Side-chain edits to an antibody Fv directed at a pithovirus transmembrane protein

The target was a transmembrane protein from pithoviruses, and the sequence studied may represent one domain of it.

Target sequence: MSARYLEAKKVYGEDPATLLRRMEAIYIHLSQKRNITCLELLNKWIAWDLIRSLYPIVSAYEKKIN

The site was largely helical. It comprised a stretch from Glu7 to Glu14 that ended in a loop, a patch around Leu19 and Arg22, and a mostly hydrophobic face running from Cys38 to Arg52. The binder was an antibody Fv with heavy (HC) and light (LC) variable domains.

Starting design: VH: QVQLVQSGAEVKKPGSSVKVSCKASGGTSSSLSISWVRQAPGQGLEWMGWIHRKVGITNYAQKFQGRVIITADESSNTAYMELNSLKSEDTAVYYCAKNLMFLSGDSANGVIMWLDIWGQGTMVTVSS VL: DIVLTQTPLSLPVSLGDQASISCRSSQSLLDSNGNNNLHWYLQKPGQSPKLLIYKVSNRASGVPDRFSGSGSGTDFTLKISRVEAEDLGVYFCSQVDSSLRITFGAGTKLELK

Predicted starting complex, target first:
């Protein structure tokens, strides 16, 4: 199992691929929402940052096992 | 292997200001959110505030509102904490720490946050 | 503001002892998603604090399994099943409120008898 994938799992406490999909869903939802609050804007960018961090880790891991 | 490296120790006079820097180095530089925490000699930890560089939002502890200014420079991957109107009780070690911000569920109020990587600390001494 | 009360403030032990540290919150830390935004940090002598436990019970990377966290709402506990010399230092609990502001407990010093 990829060392980066295992490290991410330890840091976040959940499966990185599952986390990535959940962050993508949150980002899309908040991008489509009208009149978002300041806190929702923060959440959108938290999700974006997690997506950017996790995508190469999950992508590399999934390539290796397929 | 991200590290937070802080500026060196400072000695200040009462009434002056101090500005401490915190640079992310090594590995992937992805620290978008930084907290500042201080510890007076022999005392506990006291959170001062955080900044989220991407959104530009700061959040300050009520005790420090009006005296602390937290900023960031994206180009140098450095965060700054400035504390004004220094008093002797501001003598402390000042730490920066990376906020790991995490979302539970899809709620706007589902932010979970902890301080996963800490800088080495900067001693600030305020004496006449 | 939410106050975290740690007990005891000083915990003298012998190596190999079991240790238990309490953190009590002035308000429930349980959010609407069923999470408690409560974390534990260890500061060893002469060092910066380091993350030990996040979200009540999850060990940070590199933290041995002799450390365990439990609790919900207002009452939280950190346990060390067999204290080793490297475990000595000050343990802090920490919470994050709904406005994303942080407070710490006063700390518990784990020290040799």
């Amino acid at each position: 199992m990829s060392a980066r994938y295992l490290e991410a799992k330890k840091v976040y406490g959940e499966d990185p691929a599952t986390l990535l999909r959940r962050m993508e869903a949150i980002y899309i939802h908040l991008s489509q929402k009208r009149n978002i609050t300041c806190l929702e804007l923060l959440n959108k960018w938290i999700a974006w940052d997690l997506i950017r961090s996790l995508y190469p880790i999950v992508s590399a891991y999934e390539k290796k096992i397929n | 292997q991200v590290q937070l490296v802080q500026s060196g120790a400072e000695v200040k006079k009462p009434g002056s200001s101090v500005k401490v820097s915190c640079k992310a180095s090594g590995g992937t530089s992805s620290s978008l959110s930084i907290s500042w925490v201080r510890q007076a000699p022999g005392q506990g930890l006291e959170w001062m505030g955080w900044i989220h560089r991407k959104v530009g939002i700061t959040n300050y502890a009520q005790k420090f509102q009006g005296r602390v200014i937290i900023t960031a420079d994206e180009s140098s991957n450095t965060a700054y904490m400035e504390l004004n109107s220094l008093k002797s009780e501001d003598t402390a070690v000042y730490y920066c720490a990376k906020n790991l911000m995490f979302l539970s569920g899809d709620s706007a109020n589902g932010v979970i946050m902890w301080l996963d990587i800490w800088g080495q600390g900067t001693m600030v001494t305020v004496s006449s | 503001d939410i106050v975290l009360t740690q007990t005891p403030l000083s915990l003298p032990v012998s190596l190999g002892d079991q240790a238990s540290i309490s953190c009590r919150s002035s308000q429930s830390l349980l959010d609407s998603n069923g999470n408690n935004n409560l974390h534990w940090y260890l500061q060893k002598p002469g060092q910066s604090p380091k993350l030990l436990i996040y979200k009540v019970s999850n060990r940070a990377s590199g933290v041995p399994d002799r450390f365990s966290g439990s609790g919900s709402g207002t009452d939280f506990t950190l346990k060390i099943s067999r204290v080793e010399a490297e475990d000595l230092g000050v343990y802090f609990c920490s919470q994050v409120d709904s406005s994303l502001r942080i407070t710490f407990g006063a700390g518990t010093k784990l020290e040799l008898k």

Numbering is sequential along each chain, and residues without an HC or LC label belong to the target. Every structure and effect reported here was computed by a predictive model, and none was measured. Each round was built on, and compared with, the best design to that point, termed the working design.

1. With methionine in place of HC Lys54, the binder was predicted to bind about as strongly as before. The lysine, in CDR-H2, lay against Trp45, and methionine kept that contact while also reaching Trp48. Both offer a long aliphatic chain to an indole ring, which suggested that the charge mattered little. Lysine was retained.

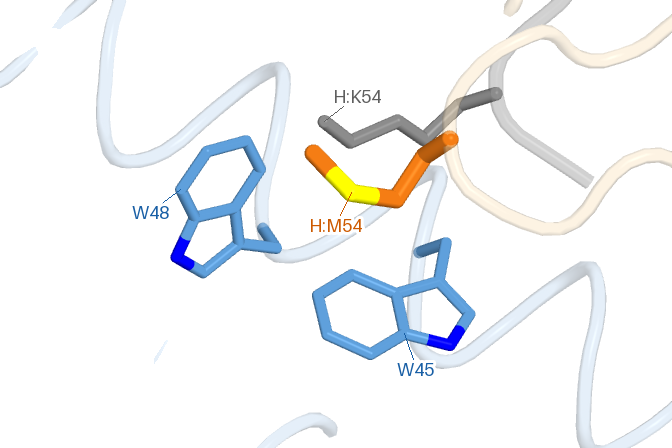
Methionine in place of HC Lys54 near Trp45 and Trp48, with the old side chain in gray, the new one in orange and target residues in blue. Each close-up shows one of several predicted models, with close polar atoms joined by dashes; some don't hold up in repeat predictions, and the text doesn't count them.

2. Once asparagine stood in place of LC Tyr54, the modelled grip on the target tightened. The framework tyrosine had covered Val11, Tyr12 and Gly13 and hydrogen-bonded to the backbone of Lys10 and Gly13. Asparagine made a single bond to the Val11 backbone, while neighbouring LC Lys55 gained one to the Tyr12 backbone. The smaller residue perhaps let both approach the main chain where this helix ends. The edit entered the working design.

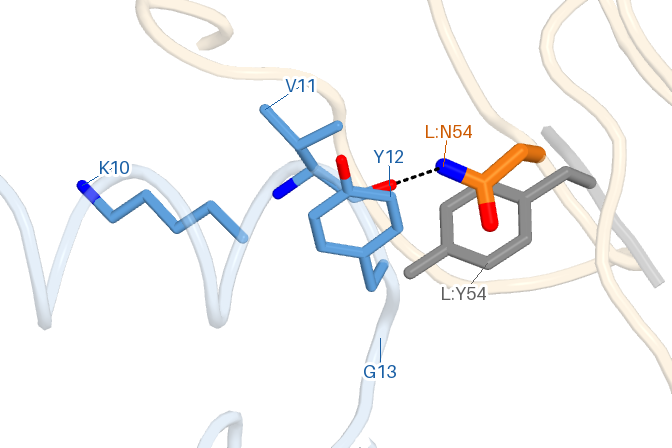
Asparagine in place of LC Tyr54, with target Lys10, Val11, Tyr12 and Gly13.

3. Threonine in place of HC Ser30, proline in place of HC Val55 and phenylalanine in place of HC Leu103 together left predicted affinity essentially unaltered. Threonine only grazed Arg52, and proline matched the valine's contacts with Leu41, Leu42 and Trp45. Phenylalanine preserved the backbone bond to Arg22 and the packing against Met23, Ile26, Asn43 and Ile46, adding Ala47. The hydrophobic contacts were thus largely conserved, and none of the edits was kept.

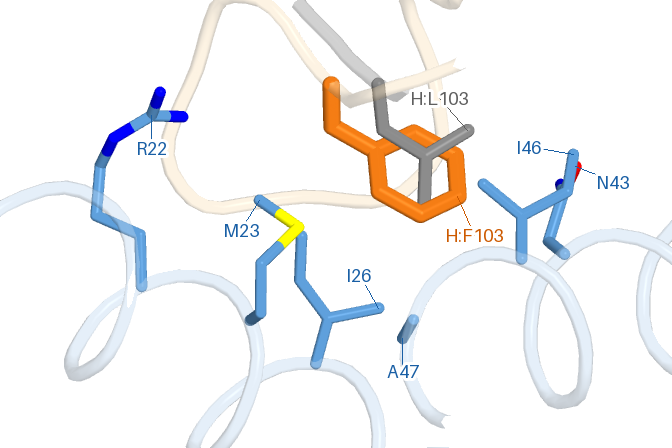
Phenylalanine in place of HC Leu103, with target Arg22, Met23, Ile26, Asn43, Ile46 and Ala47.

4. With arginine in place of LC Lys55 and tyrosine in place of LC Arg59, the binder was expected to bind more strongly. Arginine maintained the bond to the Tyr12 backbone. At the other CDR-L2 position, arginine had brushed Lys10, and tyrosine lightly touched both Lys10 and Val11. Removing a positive charge beside a target lysine may have helped, although the two edits were not separated. Both were carried forward.

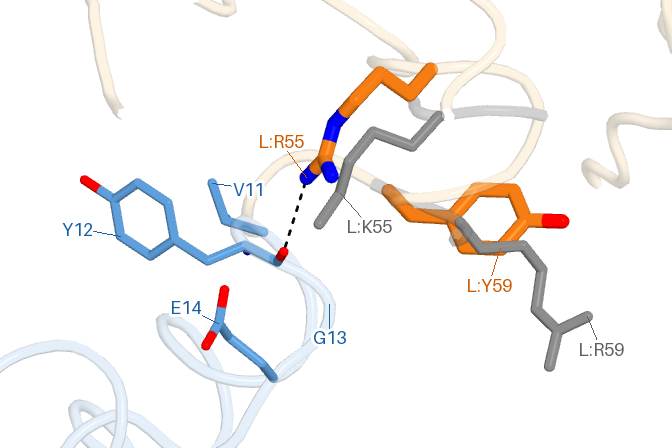
Arginine in place of LC Lys55 and tyrosine in place of LC Arg59, with target Val11, Tyr12, Gly13 and Glu14.

5. Once threonine was put in place of HC Ser29, tyrosine in place of HC Val111 and lysine in place of LC Arg55, the predicted hold loosened. Threonine lost a faint contact with Arg52. Tyrosine kept the valine's contact with Ile46 and hydrogen-bonded to Asn43, while lysine added a bond to the Gly13 backbone and a salt bridge with Glu14. However, HC Leu103 lost Met23 and Ile46, and HC Gly105 lost its backbone bond to Arg22. This disturbance of CDR-H3, possibly by the bulky tyrosine, appeared to outweigh the gains, and the set was discarded.

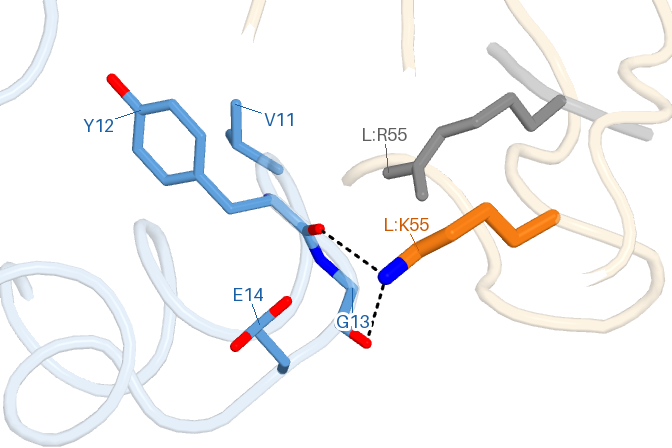
Lysine in place of LC Arg55, with target Val11, Tyr12, Gly13 and Glu14.

6. Alanine in place of HC Ser33 decreased the computed affinity. Neither residue made steady contact with the target from this CDR-H1 position, and the only change was a new contact between HC Phe102 and Leu19. The contacts did not explain the decline, and serine stayed.

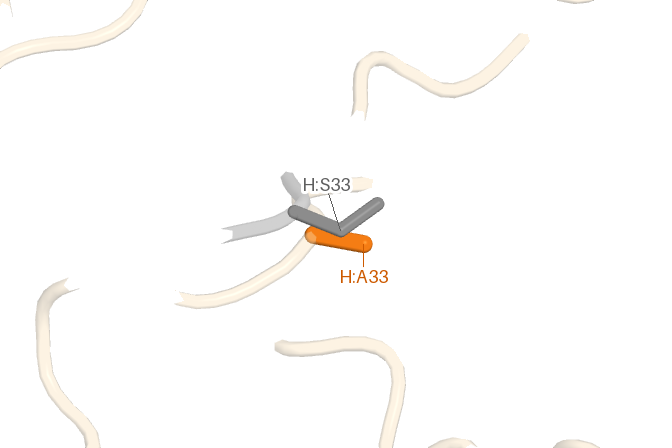
Alanine in place of HC Ser33, with no target residue close enough to be drawn.

7. With tyrosine in place of HC Leu32 and leucine in place of both HC Phe102 and LC Arg55, binding was predicted to weaken. Tyrosine still lay against Trp48 and Asp49 and added a hydrogen bond to Arg52. HC Leu102 kept Leu50 but exchanged Tyr12 for Leu19. LC Leu55, whose side chain cannot donate a hydrogen bond, lost the link to the Tyr12 backbone. The loss of both Tyr12 contacts was a plausible cause, and the edits were dropped.

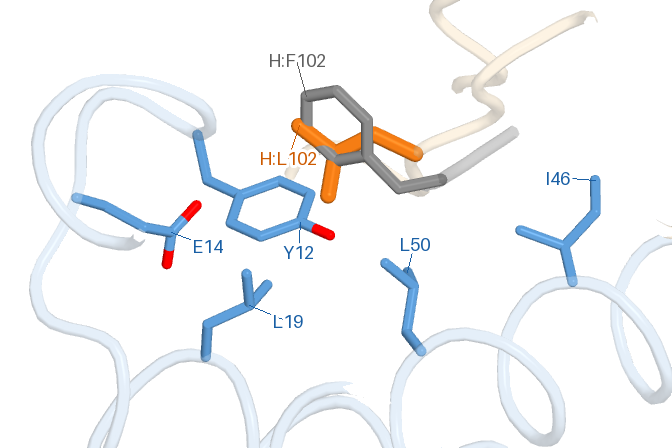
Leucine in place of HC Phe102, with target Tyr12, Glu14, Leu19, Ile46 and Leu50.

8. Once tyrosine stood in place of HC Ser30 and methionine in place of HC Ile57, the modelled grip was about as tight as that of the working design. Tyrosine gave up a backbone hydrogen bond to Arg52, whereas the longer methionine turned a marginal contact with Cys38 into packing against Cys38 and Leu42. The changes may have cancelled or each mattered little, and neither was adopted.

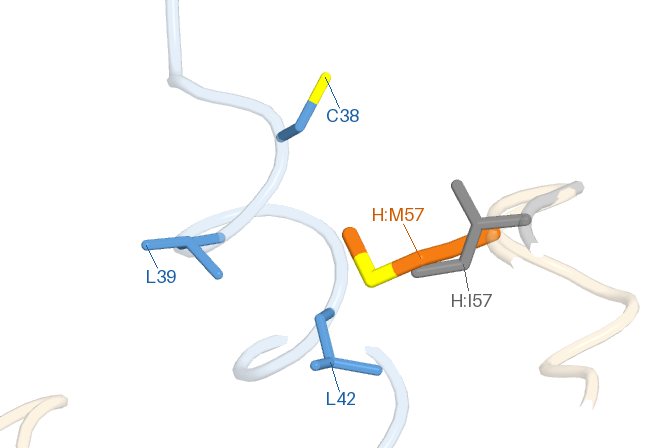
Methionine in place of HC Ile57, with target Cys38, Leu39 and Leu42.

9. Aspartate in place of HC Met101, arginine in place of HC Gly105 and asparagine in place of HC Ala108 sharply decreased predicted affinity. Previously the methionine had rested on Ile46, the glycine backbone had bonded to Arg22, and the alanine had grazed Asn43. The edited binder could not be placed reliably on the target, so its contacts were unknown. A charge against Ile46 or an arginine beside Arg22 could each have been unfavorable, and all three edits were rejected.

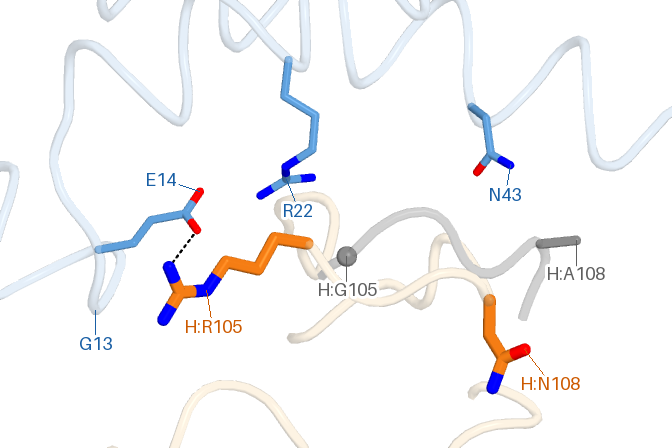
Arginine in place of HC Gly105 and asparagine in place of HC Ala108, with target Gly13, Glu14, Arg22 and Asn43.

10. With valine in place of HC Phe102, the binder was expected to bind about as strongly. Valine reached the same partners, Tyr12 and Leu50, and HC Asp106 gained a salt bridge with Arg22. An aromatic ring therefore seemed dispensable at this CDR-H3 position, though phenylalanine remained in the working design.

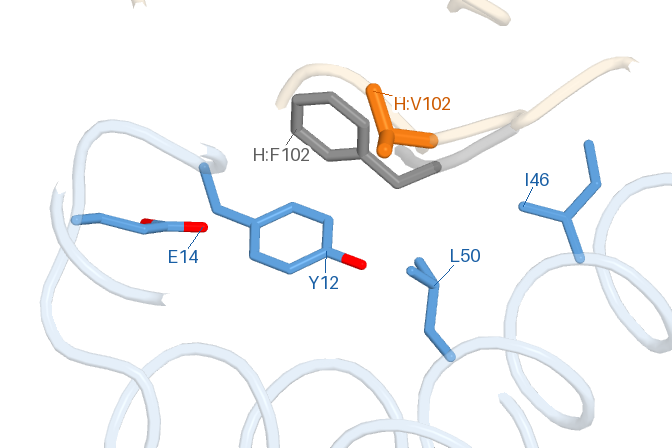
Valine in place of HC Phe102, with target Tyr12, Glu14, Ile46 and Leu50.

11. Once serine was put in place of HC His52, the predicted grip slackened. The CDR-H2 histidine had packed against Leu42 and Trp45, whereas serine scarcely reached Leu42. HC Ser31 gained a hydrogen bond to Asp49 as HC Leu32 lost contact with it. In this setting, apparently, nothing made up for the missing ring, and histidine stayed.

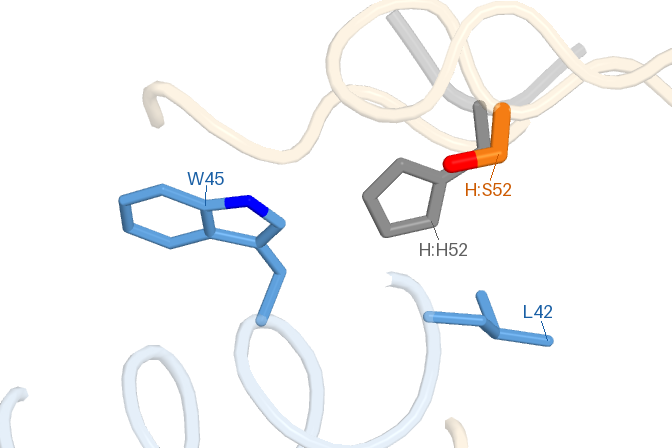
Serine in place of HC His52, with target Leu42 and Trp45.

12. Isoleucine in place of HC Val55 lowered the computed affinity. It kept Leu41 and Leu42 and additionally touched Trp45, so the contacts gave no clear reason for the loss. Since compact proline had been tolerated among the edits of round 3, space here may have been limited. Valine was retained.

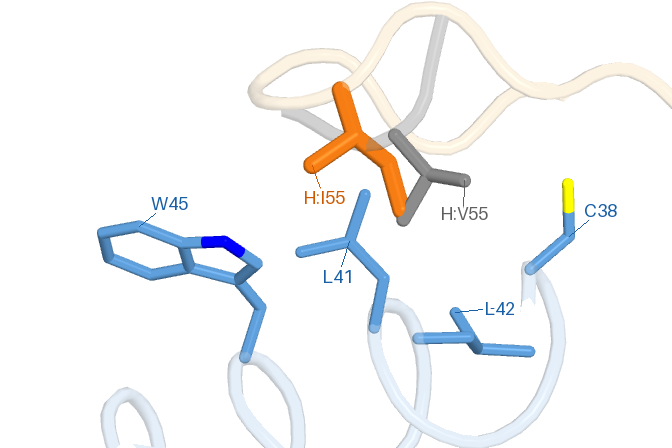
Isoleucine in place of HC Val55, with target Cys38, Leu41, Leu42 and Trp45.

13. With phenylalanine in place of HC His52 and tyrosine in place of LC Asn54, the binder was predicted to bind less strongly. Phenylalanine added Ile46 to the histidine's contacts, but HC Val55 lost Leu41 and Leu42, which HC Ile57 took over. Tyrosine packed on Val11 without bonding to its backbone, and LC Arg55 lost its bond to Tyr12. This mirrored round 2, although phenylalanine may also have contributed. Neither edit was kept.

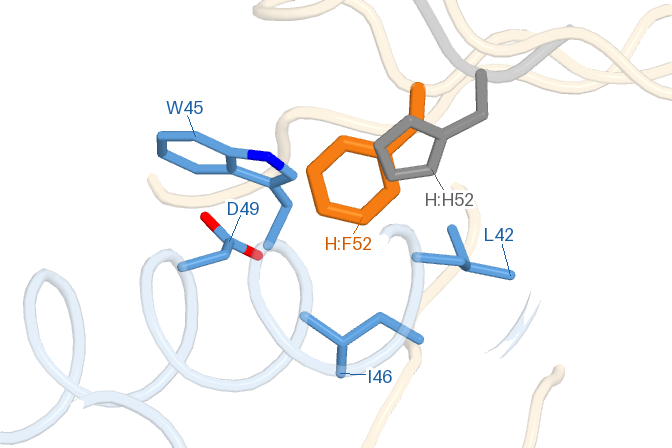
Phenylalanine in place of HC His52, with target Leu42, Trp45, Ile46 and Asp49.

14. Once tyrosine stood in place of HC Ser30, proline in place of HC Leu32 and tyrosine in place of LC Asn58, the modelled hold was much as before. HC Tyr30 traded the backbone bond to Arg52 for packing on Asp49, while proline lost Trp48 and only skimmed Asp49. LC Tyr58 settled against Gly13, which asparagine had merely brushed. These edge contacts appeared interchangeable, and the working design was unchanged.

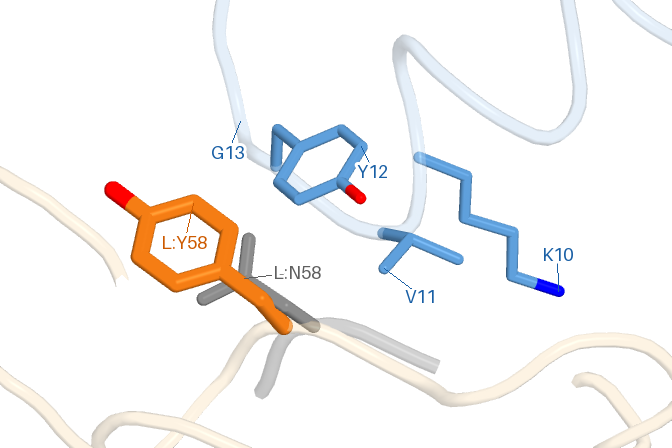
Tyrosine in place of LC Asn58, with target Lys10, Val11, Tyr12 and Gly13.

15. Alanine in place of HC Ser33, serine in place of HC His52 and lysine in place of LC Arg55 together increased predicted affinity. Neither HC Ala33 nor HC Ser52 held steady contact with the target, and lysine preserved the bond to the Tyr12 backbone. Around them, HC Leu32 moved from Asp49 onto Trp45 and Ile46, HC Met101 gained Leu42, and HC Phe102 lost Leu50. Both HC edits had been unfavorable alone, so the benefit probably depended on the combination, which may have let neighbouring hydrophobic residues cover the surface that histidine vacated. All three were carried forward.

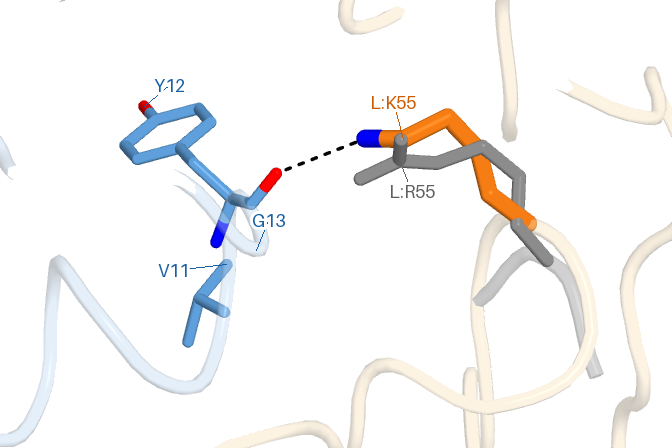
Lysine in place of LC Arg55, with target Val11, Tyr12 and Gly13.

16. With alanine in place of HC Ser104, binding was predicted to be far weaker. Both residues only grazed Arg22, and the sole loss was the packing of HC Asp106 against that arginine. This hardly accounted for so large an effect, although the serine hydroxyl may have supported the shape of CDR-H3. Serine was retained.

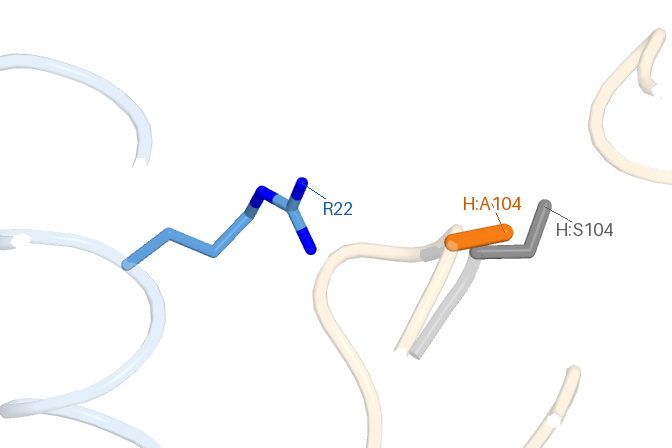
Alanine in place of HC Ser104, with target Arg22.

17. Once phenylalanine was put in place of both HC Met101 and HC Val111, and arginine in place of LC Tyr59, the expected grip loosened. HC Phe101 kept Leu42 and Ile46, and HC Phe111 extended from Ile46 to Leu39, Leu42 and Asn43, while HC Val55 lost Trp45. Arginine replaced packing against Lys10 with a nearby like charge. Repulsion would agree with round 4, but crowding by the rings could not be excluded. The set was discarded.

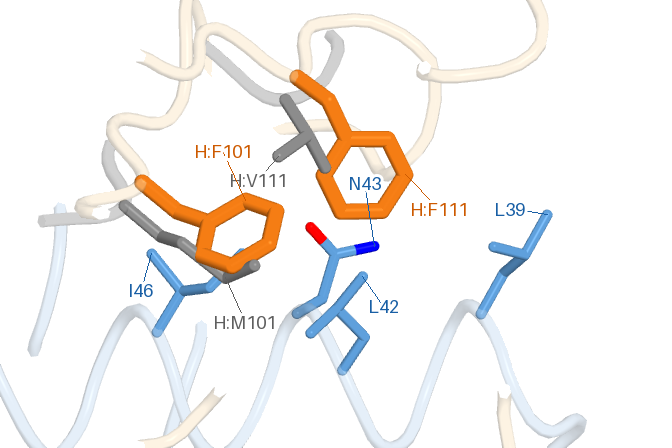
Phenylalanine in place of HC Val111 and HC Met101, with target Leu39, Leu42, Asn43 and Ile46.

18. Tryptophan in place of HC Phe102 did not appreciably alter the computed affinity. The larger ring met the same residues, Tyr12 and Leu19. Together with round 10, this suggested that the position accepted hydrophobic side chains of quite different sizes. Phenylalanine stayed.

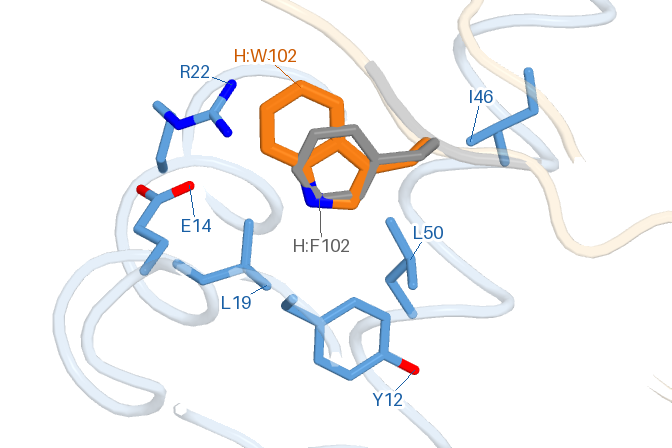
Tryptophan in place of HC Phe102, with target Tyr12, Glu14, Leu19, Arg22, Ile46 and Leu50.

The best design overall came from round 15. It was predicted to bind far more strongly than the starting design, with a confidently modelled interface. It differed by HC Ala33, HC Ser52, LC Asn54 and LC Tyr59, since LC position 55 had returned to lysine.

Final design: VH: QVQLVQSGAEVKKPGSSVKVSCKASGGTSSSLAISWVRQAPGQGLEWMGWISRKVGITNYAQKFQGRVIITADESSNTAYMELNSLKSEDTAVYYCAKNLMFLSGDSANGVIMWLDIWGQGTMVTVSS VL: DIVLTQTPLSLPVSLGDQASISCRSSQSLLDSNGNNNLHWYLQKPGQSPKLLINKVSNYASGVPDRFSGSGSGTDFTLKISRVEAEDLGVYFCSQVDSSLRITFGAGTKLELK

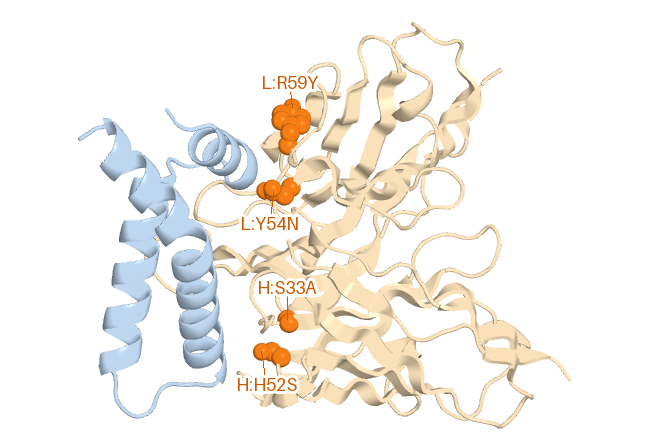
The whole final complex, with the target in pale blue, the binder in pale orange and the side chains that differ from the start as orange spheres.

The predictions favored a hydrophobic centre, with HC Leu32, Val55, Met101 and Val111 covering the face formed by target Leu41, Leu42, Trp45 and Ile46. HC Leu103 reached Met23, Ile26 and Ile46, while the CDR-H3 backbone bonded to Arg22 through HC Leu103 and Gly105, and to Asn43 through HC Ala108. Serine was strongly preferred to alanine at HC position 104, whereas HC position 102 tolerated small and large hydrophobic residues. On the light chain, the models favored a small polar residue at position 54 and a hydrogen-bond donor at 55, facing the backbone of target Val11 and Tyr12, with an uncharged residue at 59 beside Lys10.

The predictions disfavored isoleucine at HC position 55, tyrosine at LC position 54, and making either HC Ala33 or HC Ser52 alone. Aromatic residues at HC position 111, new charges in CDR-H3 and a positive charge near Lys10 also accompanied weaker predicted binding, although only in combined edits. Additional contacts alone did not reliably improve a design against this target.